# Side-chain replacements in a minibinder against a Neisseria thioesterase domain protein

The target was a putative thioesterase domain-containing protein from Neisseria.

Target sequence: MNAAELQSFLHRNIPASAALSLNVSESSPQRVVLSAPISLNRNHHQTVFGGSISMLATLCGWSLVHLNYPEYRGKIVIQESHIRYTQPARGDLNAVCEKTGAEAWEHCSRMLAERGKGKITVSCILFSENTEVARFEGRYVVLA

Starting binder sequence: RRIISEALALSKDILDNGADAADVEAEIQQVESVLENEDPTFSERAMLIYFKVQLKKLLKKLRQ

A model of the two together, with the target as the first chain:
Amino acid sequence: MNAAELQSFLHRNIPASAALSLNVSESSPQRVVLSAPISLNRNHHQTVFGGSISMLATLCGWSLVHLNYPEYRGKIVIQESHIRYTQPARGDLNAVCEKTGAEAWEHCSRMLAERGKGKITVSCILFSENTEVARFEGRYVVLA
Amino acid sequence: RRIISEALALSKDILDNGADAADVEAEIQQVESVLENEDPTFSERAMLIYFKVQLKKLLKKLRQ
Repeated sequence: MNAAELQSFLHRNIPASAALSLNVSESSPQRVVLSAPISLNRNHHQTVFGGSISMLATLCGWSLVHLNYPEYRGKIVIQESHIRYTQPARGDLNAVCEKTGAEAWEHCSRMLAERGKGKITVSCILFSENTEVARFEGRYVVLA
Repeated sequence: RRIISEALALSKDILDNGADAADVEAEIQQVESVLENEDPTFSERAMLIYFKVQLKKLLKKLRQ
């Protein structure tokens, strides 16, 4: 699924992604990069709402899992997540998520095949104005 | 290690100060090479990926 296809899929199937004005900059089983403009979080301080940062990170990890298991038709739920906000975000958001830890992914695939349920933890780093602004980790569950 | 830090520094400089399309294109290729052939840390990889996306946006603007 290329970037345009993933963007359309997210907007149709997850309406909150359209509300964020989410764009897909990269889309592959190895890497997902999403962006969202600051306009969603305009306040008198010109800073991005932390909920939007968290939502973009969650969708980035979700997209990476979906691209690795497209046959499961997006039957992916987040079980647990945490985010650390390290600096204020004052510009457009970018979330970067990359597939790492091959053993964890192989284990997830085996559990999906054997038990119809796999779990995988995915990490994202969030950027605004050429600066890291948050780190995210999400535990996703894929259901056959 | 020095290759990774130089790519990070040049990418940031180009994004902060601008460059012509040929220089932007060359830096994109260098970032891709570093991601493929060097061993950046997790944070370095994420920053390089982010910079690559921003450099591609810049290149597209320069060619409009």

All structures and binding outcomes described here were predicted by computation, and none was measured.

## 1. Position 47

Replacing M with Q at position 47 probably left the binder holding the target more tightly than the starting design did. In the binder's third helix, both side chains lay against target F127, but glutamine also hydrogen-bonded to the backbone of target N130, a likely source of the gain. Elsewhere, binder R45 settled against target E98, and binder D16 lost its hydrogen bond to N130. This candidate became the template, the best design so far and the basis for further replacements.

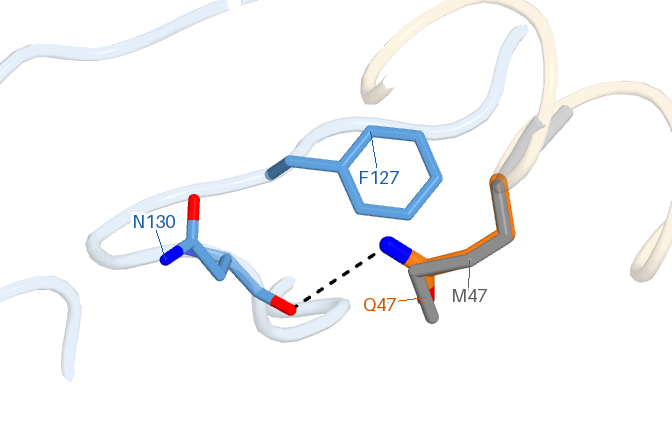
M to Q at position 47 beside target F127 and N130, with the old side chain gray, the new one orange and target residues blue. In every panel, a dashed line is a polar contact in that particular model; the discussion ignores those that don't recur across predictions.

## 2. Positions 46 and 57

A to F at position 46, with K to S at position 57, yielded a binder predicted to grip the target far less firmly than the template. Binder A46 had nestled against target V96, I125 and F127. The phenylalanine reached target C97 and E98 but lost F127, suggesting a poor fit for a large ring. Serine gave up the lysine's glancing contacts, and binder V53 left target S25 and E26, so the loss could not be assigned to one replacement.

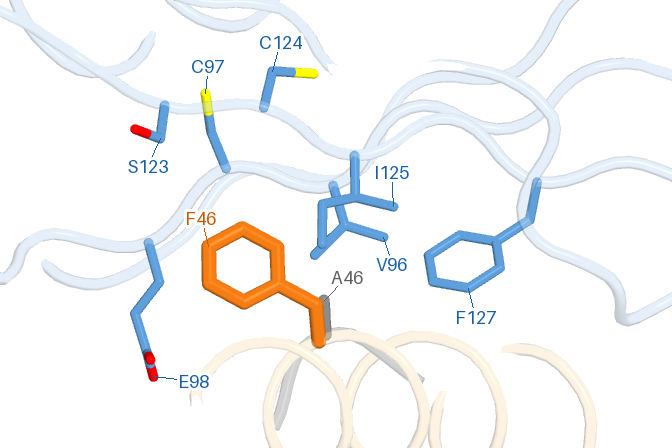
A to F at position 46, with target V96, E98, I125 and F127.

## 3. Positions 16 and 46

When D to Y at position 16 and A to V at position 46 were introduced, the prediction was much looser binding. The candidate could not be placed reliably on the target. Binder D16, in the first helix, had only grazed target N130, whereas A46 sat against hydrophobic strand residues. Crowding by the branched valine was therefore a plausible cause, though it was not tested alone.

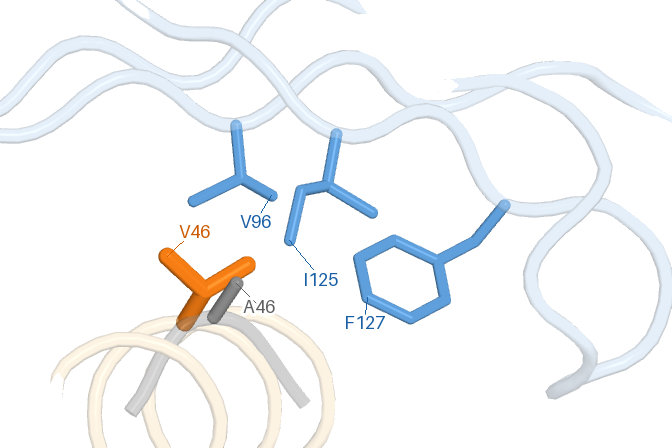
A to V at position 46, with target V96, I125 and F127.

## 4. Positions 32, 43 and 47

Bearing E to K at position 32, S to E at position 43 and Q to M at position 47, the binder was predicted to bind with about unchanged strength. Binder E43 formed a salt bridge with target R135 in place of serine's hydrogen bond. Methionine lost the bond to the backbone of target N130, while binder D16 regained its bond to that residue. Position 32, in the second helix, made no lasting contact. Gains and losses may have cancelled, and the template was kept.

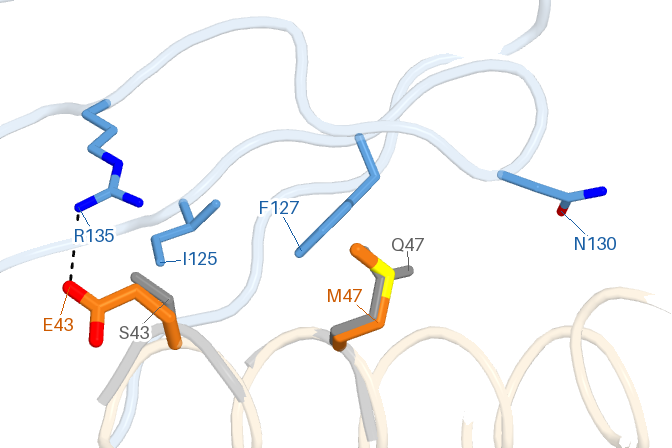
S to E at position 43 and Q to M at position 47, with target I125, F127, N130 and R135.

## 5. Positions 35, 47 and 49

Within the binder, L to F at position 35, Q to A at position 47 and I to P at position 49 sharply decreased predicted affinity. No dependable bound arrangement emerged. Binder I49 had rested on target R31, V96 and E98, and proline, which lacks a backbone NH, may have disrupted the third helix there. Alanine also could not supply glutamine's side-chain hydrogen bond. Binder L35 had only brushed target R31.

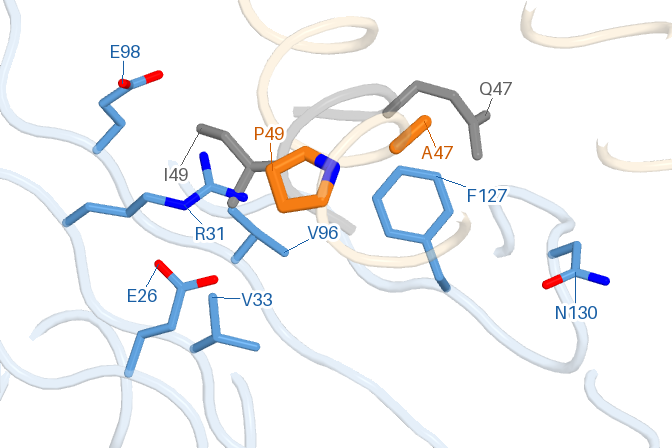
I to P at position 49 and Q to A at position 47, with target R31, V96, E98, F127 and N130.

## 6. Position 42

F to K at position 42 probably left the binder attached less tightly in the modelled complex. The ring of binder F42 had covered target T100, S123 and I125, while lysine offered only a hydrogen bond to S123. Because the replacement was made alone, it suggested that broad nonpolar packing was worth more at this end of the third helix than a polar contact from a flexible, charged chain.

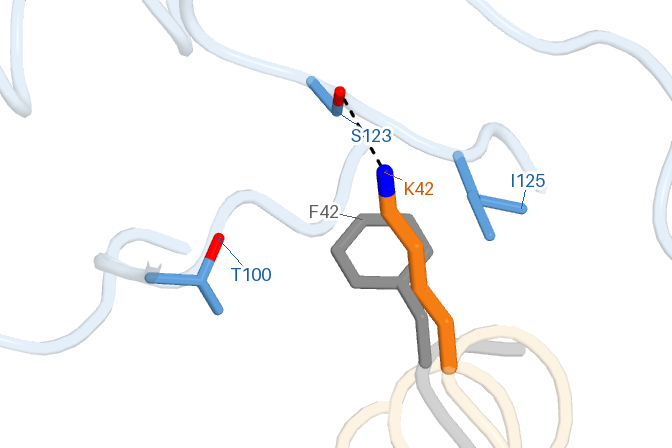
F to K at position 42, with target T100, S123 and I125.

## 7. Positions 47, 52 and 53

Q to N at position 47, K to Y at position 52 and V to M at position 53 yielded a binder expected to grip far less firmly than the template. The shorter asparagine still touched target F127 but missed the N130 backbone. Tyrosine lost the lysine's salt bridge with target E26, and methionine kept target S25 and V33 but not E26. New hydrogen bonds from binder K12 and D16 to target N130 apparently did not compensate.

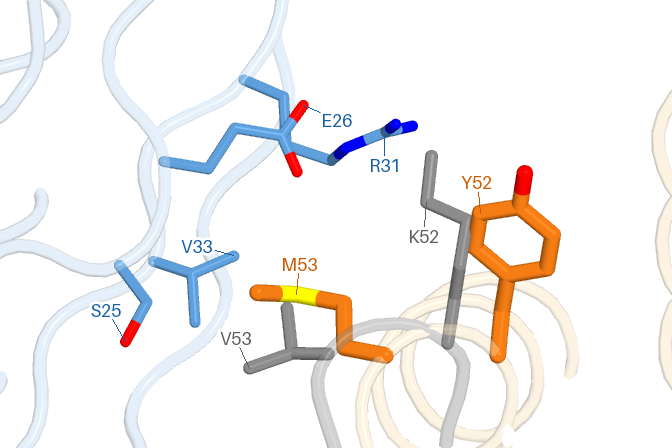
V to M at position 53 and K to Y at position 52, with target S25, E26, R31 and V33.

## 8. Positions 40 and 52

Introducing P to A at position 40 and K to R at position 52 gave tighter predicted binding. Arginine preserved the salt bridge with target E26 and, in this model, avoided the lysine's close approach to the positive target R31. Binder position 40, in a loop, stayed off the target, and binder V53 lost contact with target S25 and E26. Reduced repulsion or a changed loop might have helped, but the contacts did not settle the cause. Both replacements entered the template.

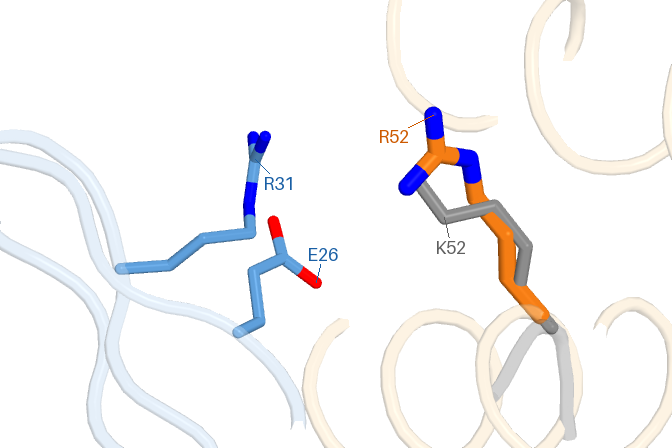
K to R at position 52, with target E26 and R31.

## 9. Positions 1, 43 and 58

Bearing R to N at position 1, S to E at position 43 and L to R at position 58, the binder was predicted to bind more strongly. Of these positions, only 43 engaged the target. Serine had hydrogen-bonded to target R135, whereas the longer, negative glutamate formed a salt bridge with it and lay against both R135 and target I125. This was the likeliest explanation, although the replacement was never isolated and had brought no net gain in candidate 4. All three replacements were carried forward.

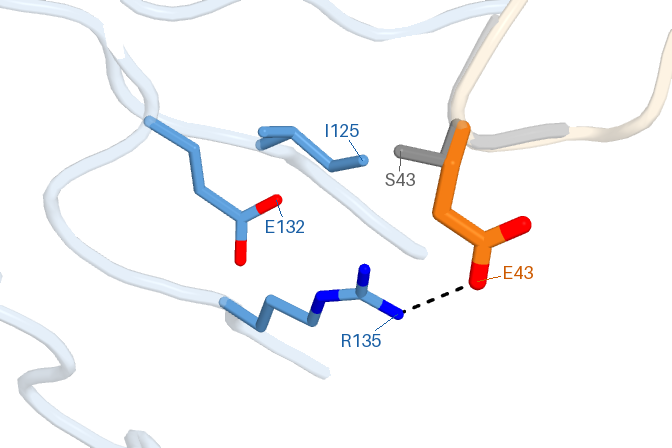
S to E at position 43, with target I125, E132 and R135.

## 10. Position 52

Within the binder, R to L at position 52 did not appreciably alter computed affinity. In the current template, arginine paired with target E26 but also lay near target R31, so it had not escaped the like charge after all. Leucine removed attraction and repulsion together, which may have balanced out, and binder V53 regained contact with E26. The template kept arginine.

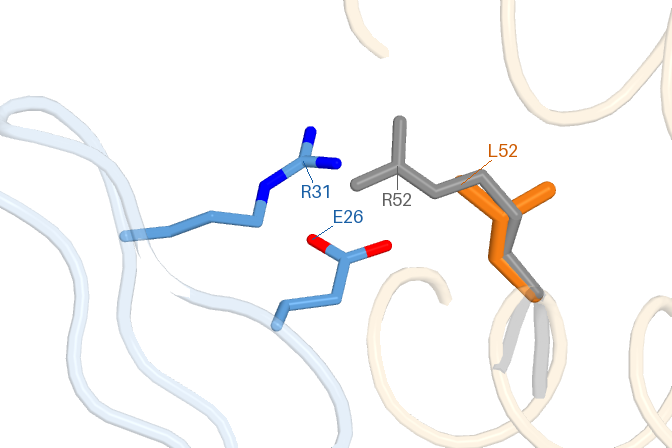
R to L at position 52, with target E26 and R31.

## 11. Positions 51 and 53

F to V at position 51 and V to T at position 53 were predicted to leave the binder holding less tightly. The smaller valine no longer reached target N130, and binder Q47 lost its hydrogen bond to that residue's backbone. Threonine, similar in shape to valine but more polar, kept target V33 and lost S25. Thinner packing at either site could have explained the decline.

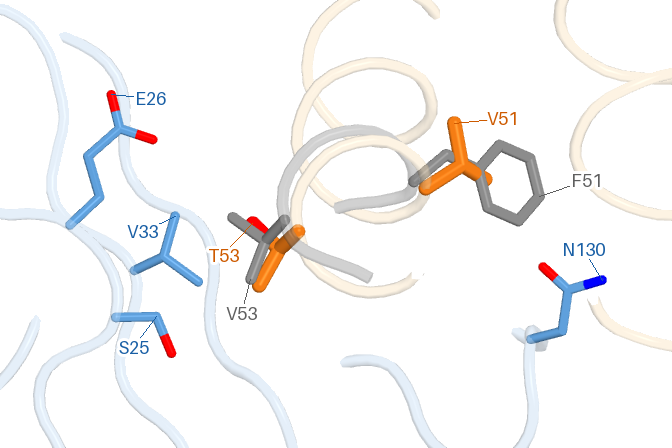
V to T at position 53 and F to V at position 51, with target S25, E26, V33 and N130.

## 12. Position 23

D to T at position 23 yielded a binder modelled as gripping about as firmly as the template. Neither side chain at this second-helix position made lasting contact with the target, which presumably explained why removing the charge mattered little. The replacement was not kept.

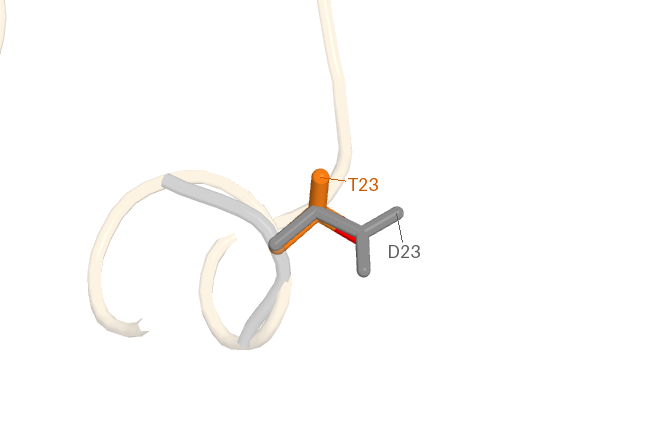
D to T at position 23, with no target residue near enough to be drawn.

## 13. Position 54

When Q to M at position 54 was introduced, predicted binding held roughly steady. Binder Q54 had hydrogen-bonded to target N94, which methionine merely skimmed. The bond apparently added little, perhaps because water could satisfy the same polar groups. The template retained glutamine.

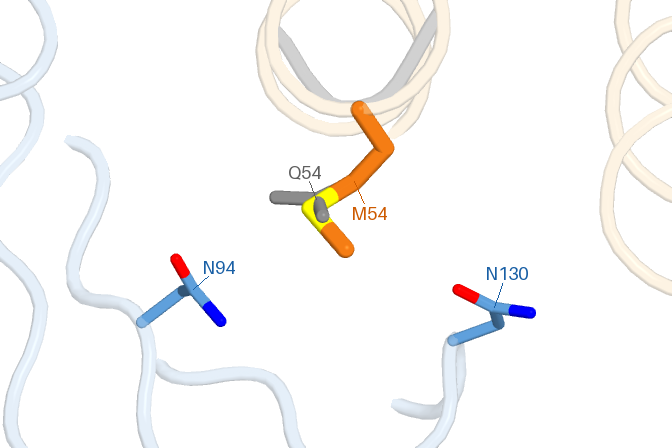
Q to M at position 54, with target N94 and N130.

## 14. Positions 46, 51 and 52

Bearing A to E at position 46, F to T at position 51 and R to Y at position 52, the binder was predicted to bind far less strongly. Its placement was too uncertain to read new contacts. In the template's arrangement, glutamate would have pressed a charge against hydrophobic target V96, I125 and F127, probably at considerable cost. The ring beside target N130 and the charge paired with target E26 were also gone.

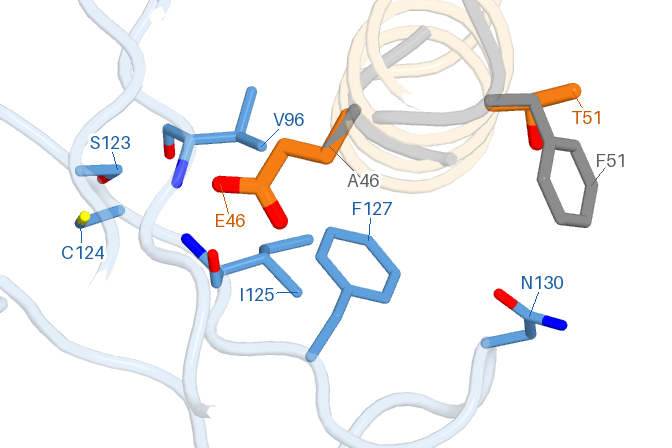
A to E at position 46 and F to T at position 51, overlaid on the template's pose, with target V96, I125, F127 and N130.

## 15. Positions 16, 46 and 57

Within the binder, D to W at position 16, A to D at position 46 and K to R at position 57 greatly decreased expected affinity. No trustworthy complex was obtained. Binder D16 and K57 had been marginal to the interface, so suspicion fell on aspartate, whose charge would have had to shed water against the nonpolar patch beneath A46. An effect of the other replacements could not be excluded.

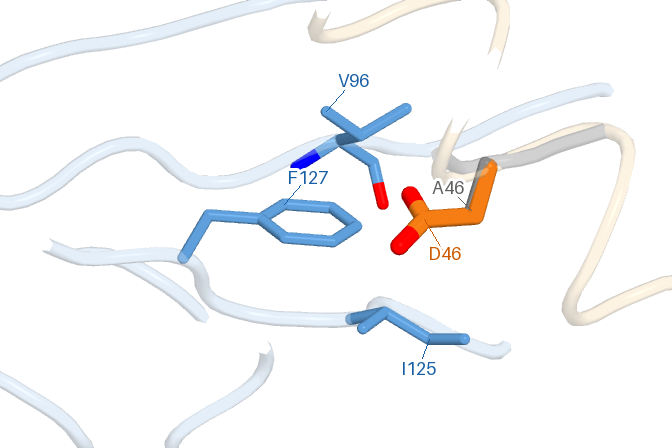
A to D at position 46, overlaid on the template's pose, with target V96, I125 and F127.

## 16. Positions 43 and 45

E to Y at position 43 and R to K at position 45 left the binder, by prediction, holding far less tightly. Tyrosine still lay against target I125 and R135, but a hydrogen bond took the place of the salt bridge. Lysine, shorter than arginine, scarcely reached target E98, so that salt bridge vanished too. Binder Q47 lost its bond to target N130, and binder I49 left E98. These losses seemingly outweighed new packing by binder L15, F42 and V53.

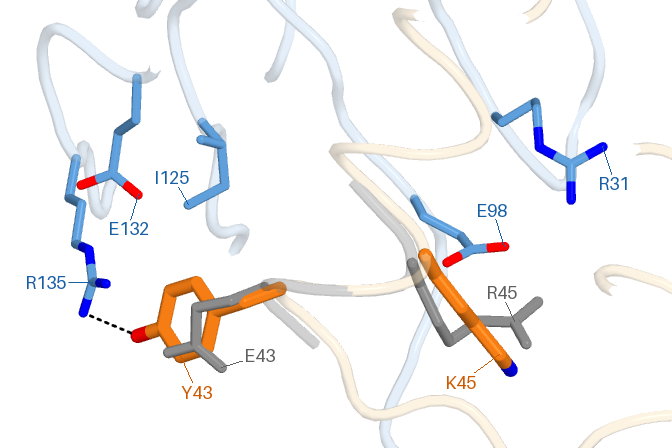
E to Y at position 43 and R to K at position 45, with target R31, E98, I125 and R135.

## 17. Positions 42 and 47

F to Y at position 42 and Q to V at position 47 yielded a binder predicted to grip less firmly than the template. Tyrosine preserved the ring's contacts, reached target T100 and hydrogen-bonded to the backbone of target S123. Valine stayed against target F127 but could not bond to the N130 backbone, and binder E43 slipped off target I125. Losing glutamine was a plausible cause, in keeping with candidate 1, although tyrosine was not tested separately.

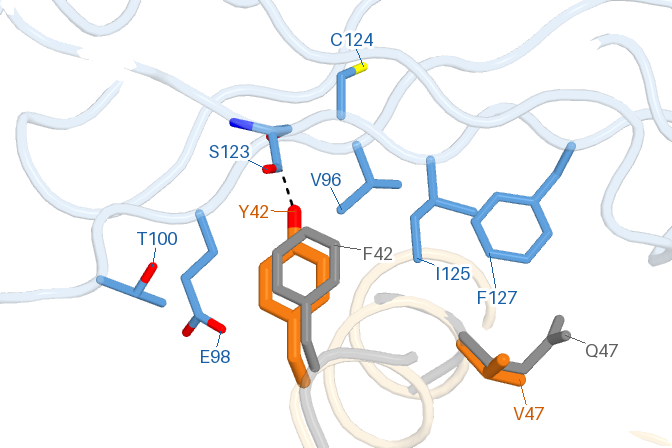
F to Y at position 42 and Q to V at position 47, with target T100, S123, I125 and F127.

## The final design and what the target favored

Candidate 9 was the best design overall, with a confidently modelled interface and far stronger predicted binding than the start. It carried R to N at position 1, P to A at position 40, S to E at position 43, M to Q at position 47, K to R at position 52 and L to R at position 58.

Final binder sequence: NRIISEALALSKDILDNGADAADVEAEIQQVESVLENEDATFEERAQLIYFRVQLKKRLKKLRQ

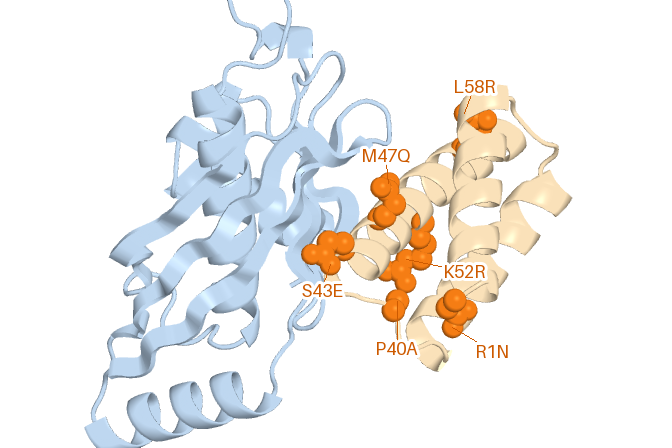
The final complex, with the target pale blue, the binder pale orange and side chains that differ from the start as orange spheres.

The predictions favored a binder whose third helix lay on the target's strands, with small A46 against target V96, I125 and F127. Around it, they favored an aromatic ring at binder position 42 and nonpolar side chains at 49, 51 and 53. Binder Y50 contacted target N94, F127 and N130 but was never varied.

Among polar contacts, the predictions favored binder Q47 reaching the backbone of target N130, E43 pairing with target R135, and R45 pairing with target E98. Binder positions 52 and 54 were more forgiving, accepting leucine and methionine respectively.

The predictions argued against lysine at position 42 and, on evidence from combined replacements only, against larger or charged residues at 46, proline within the contact helix, shorter side chains at 47, and loss of the salt bridges at 43 and 45.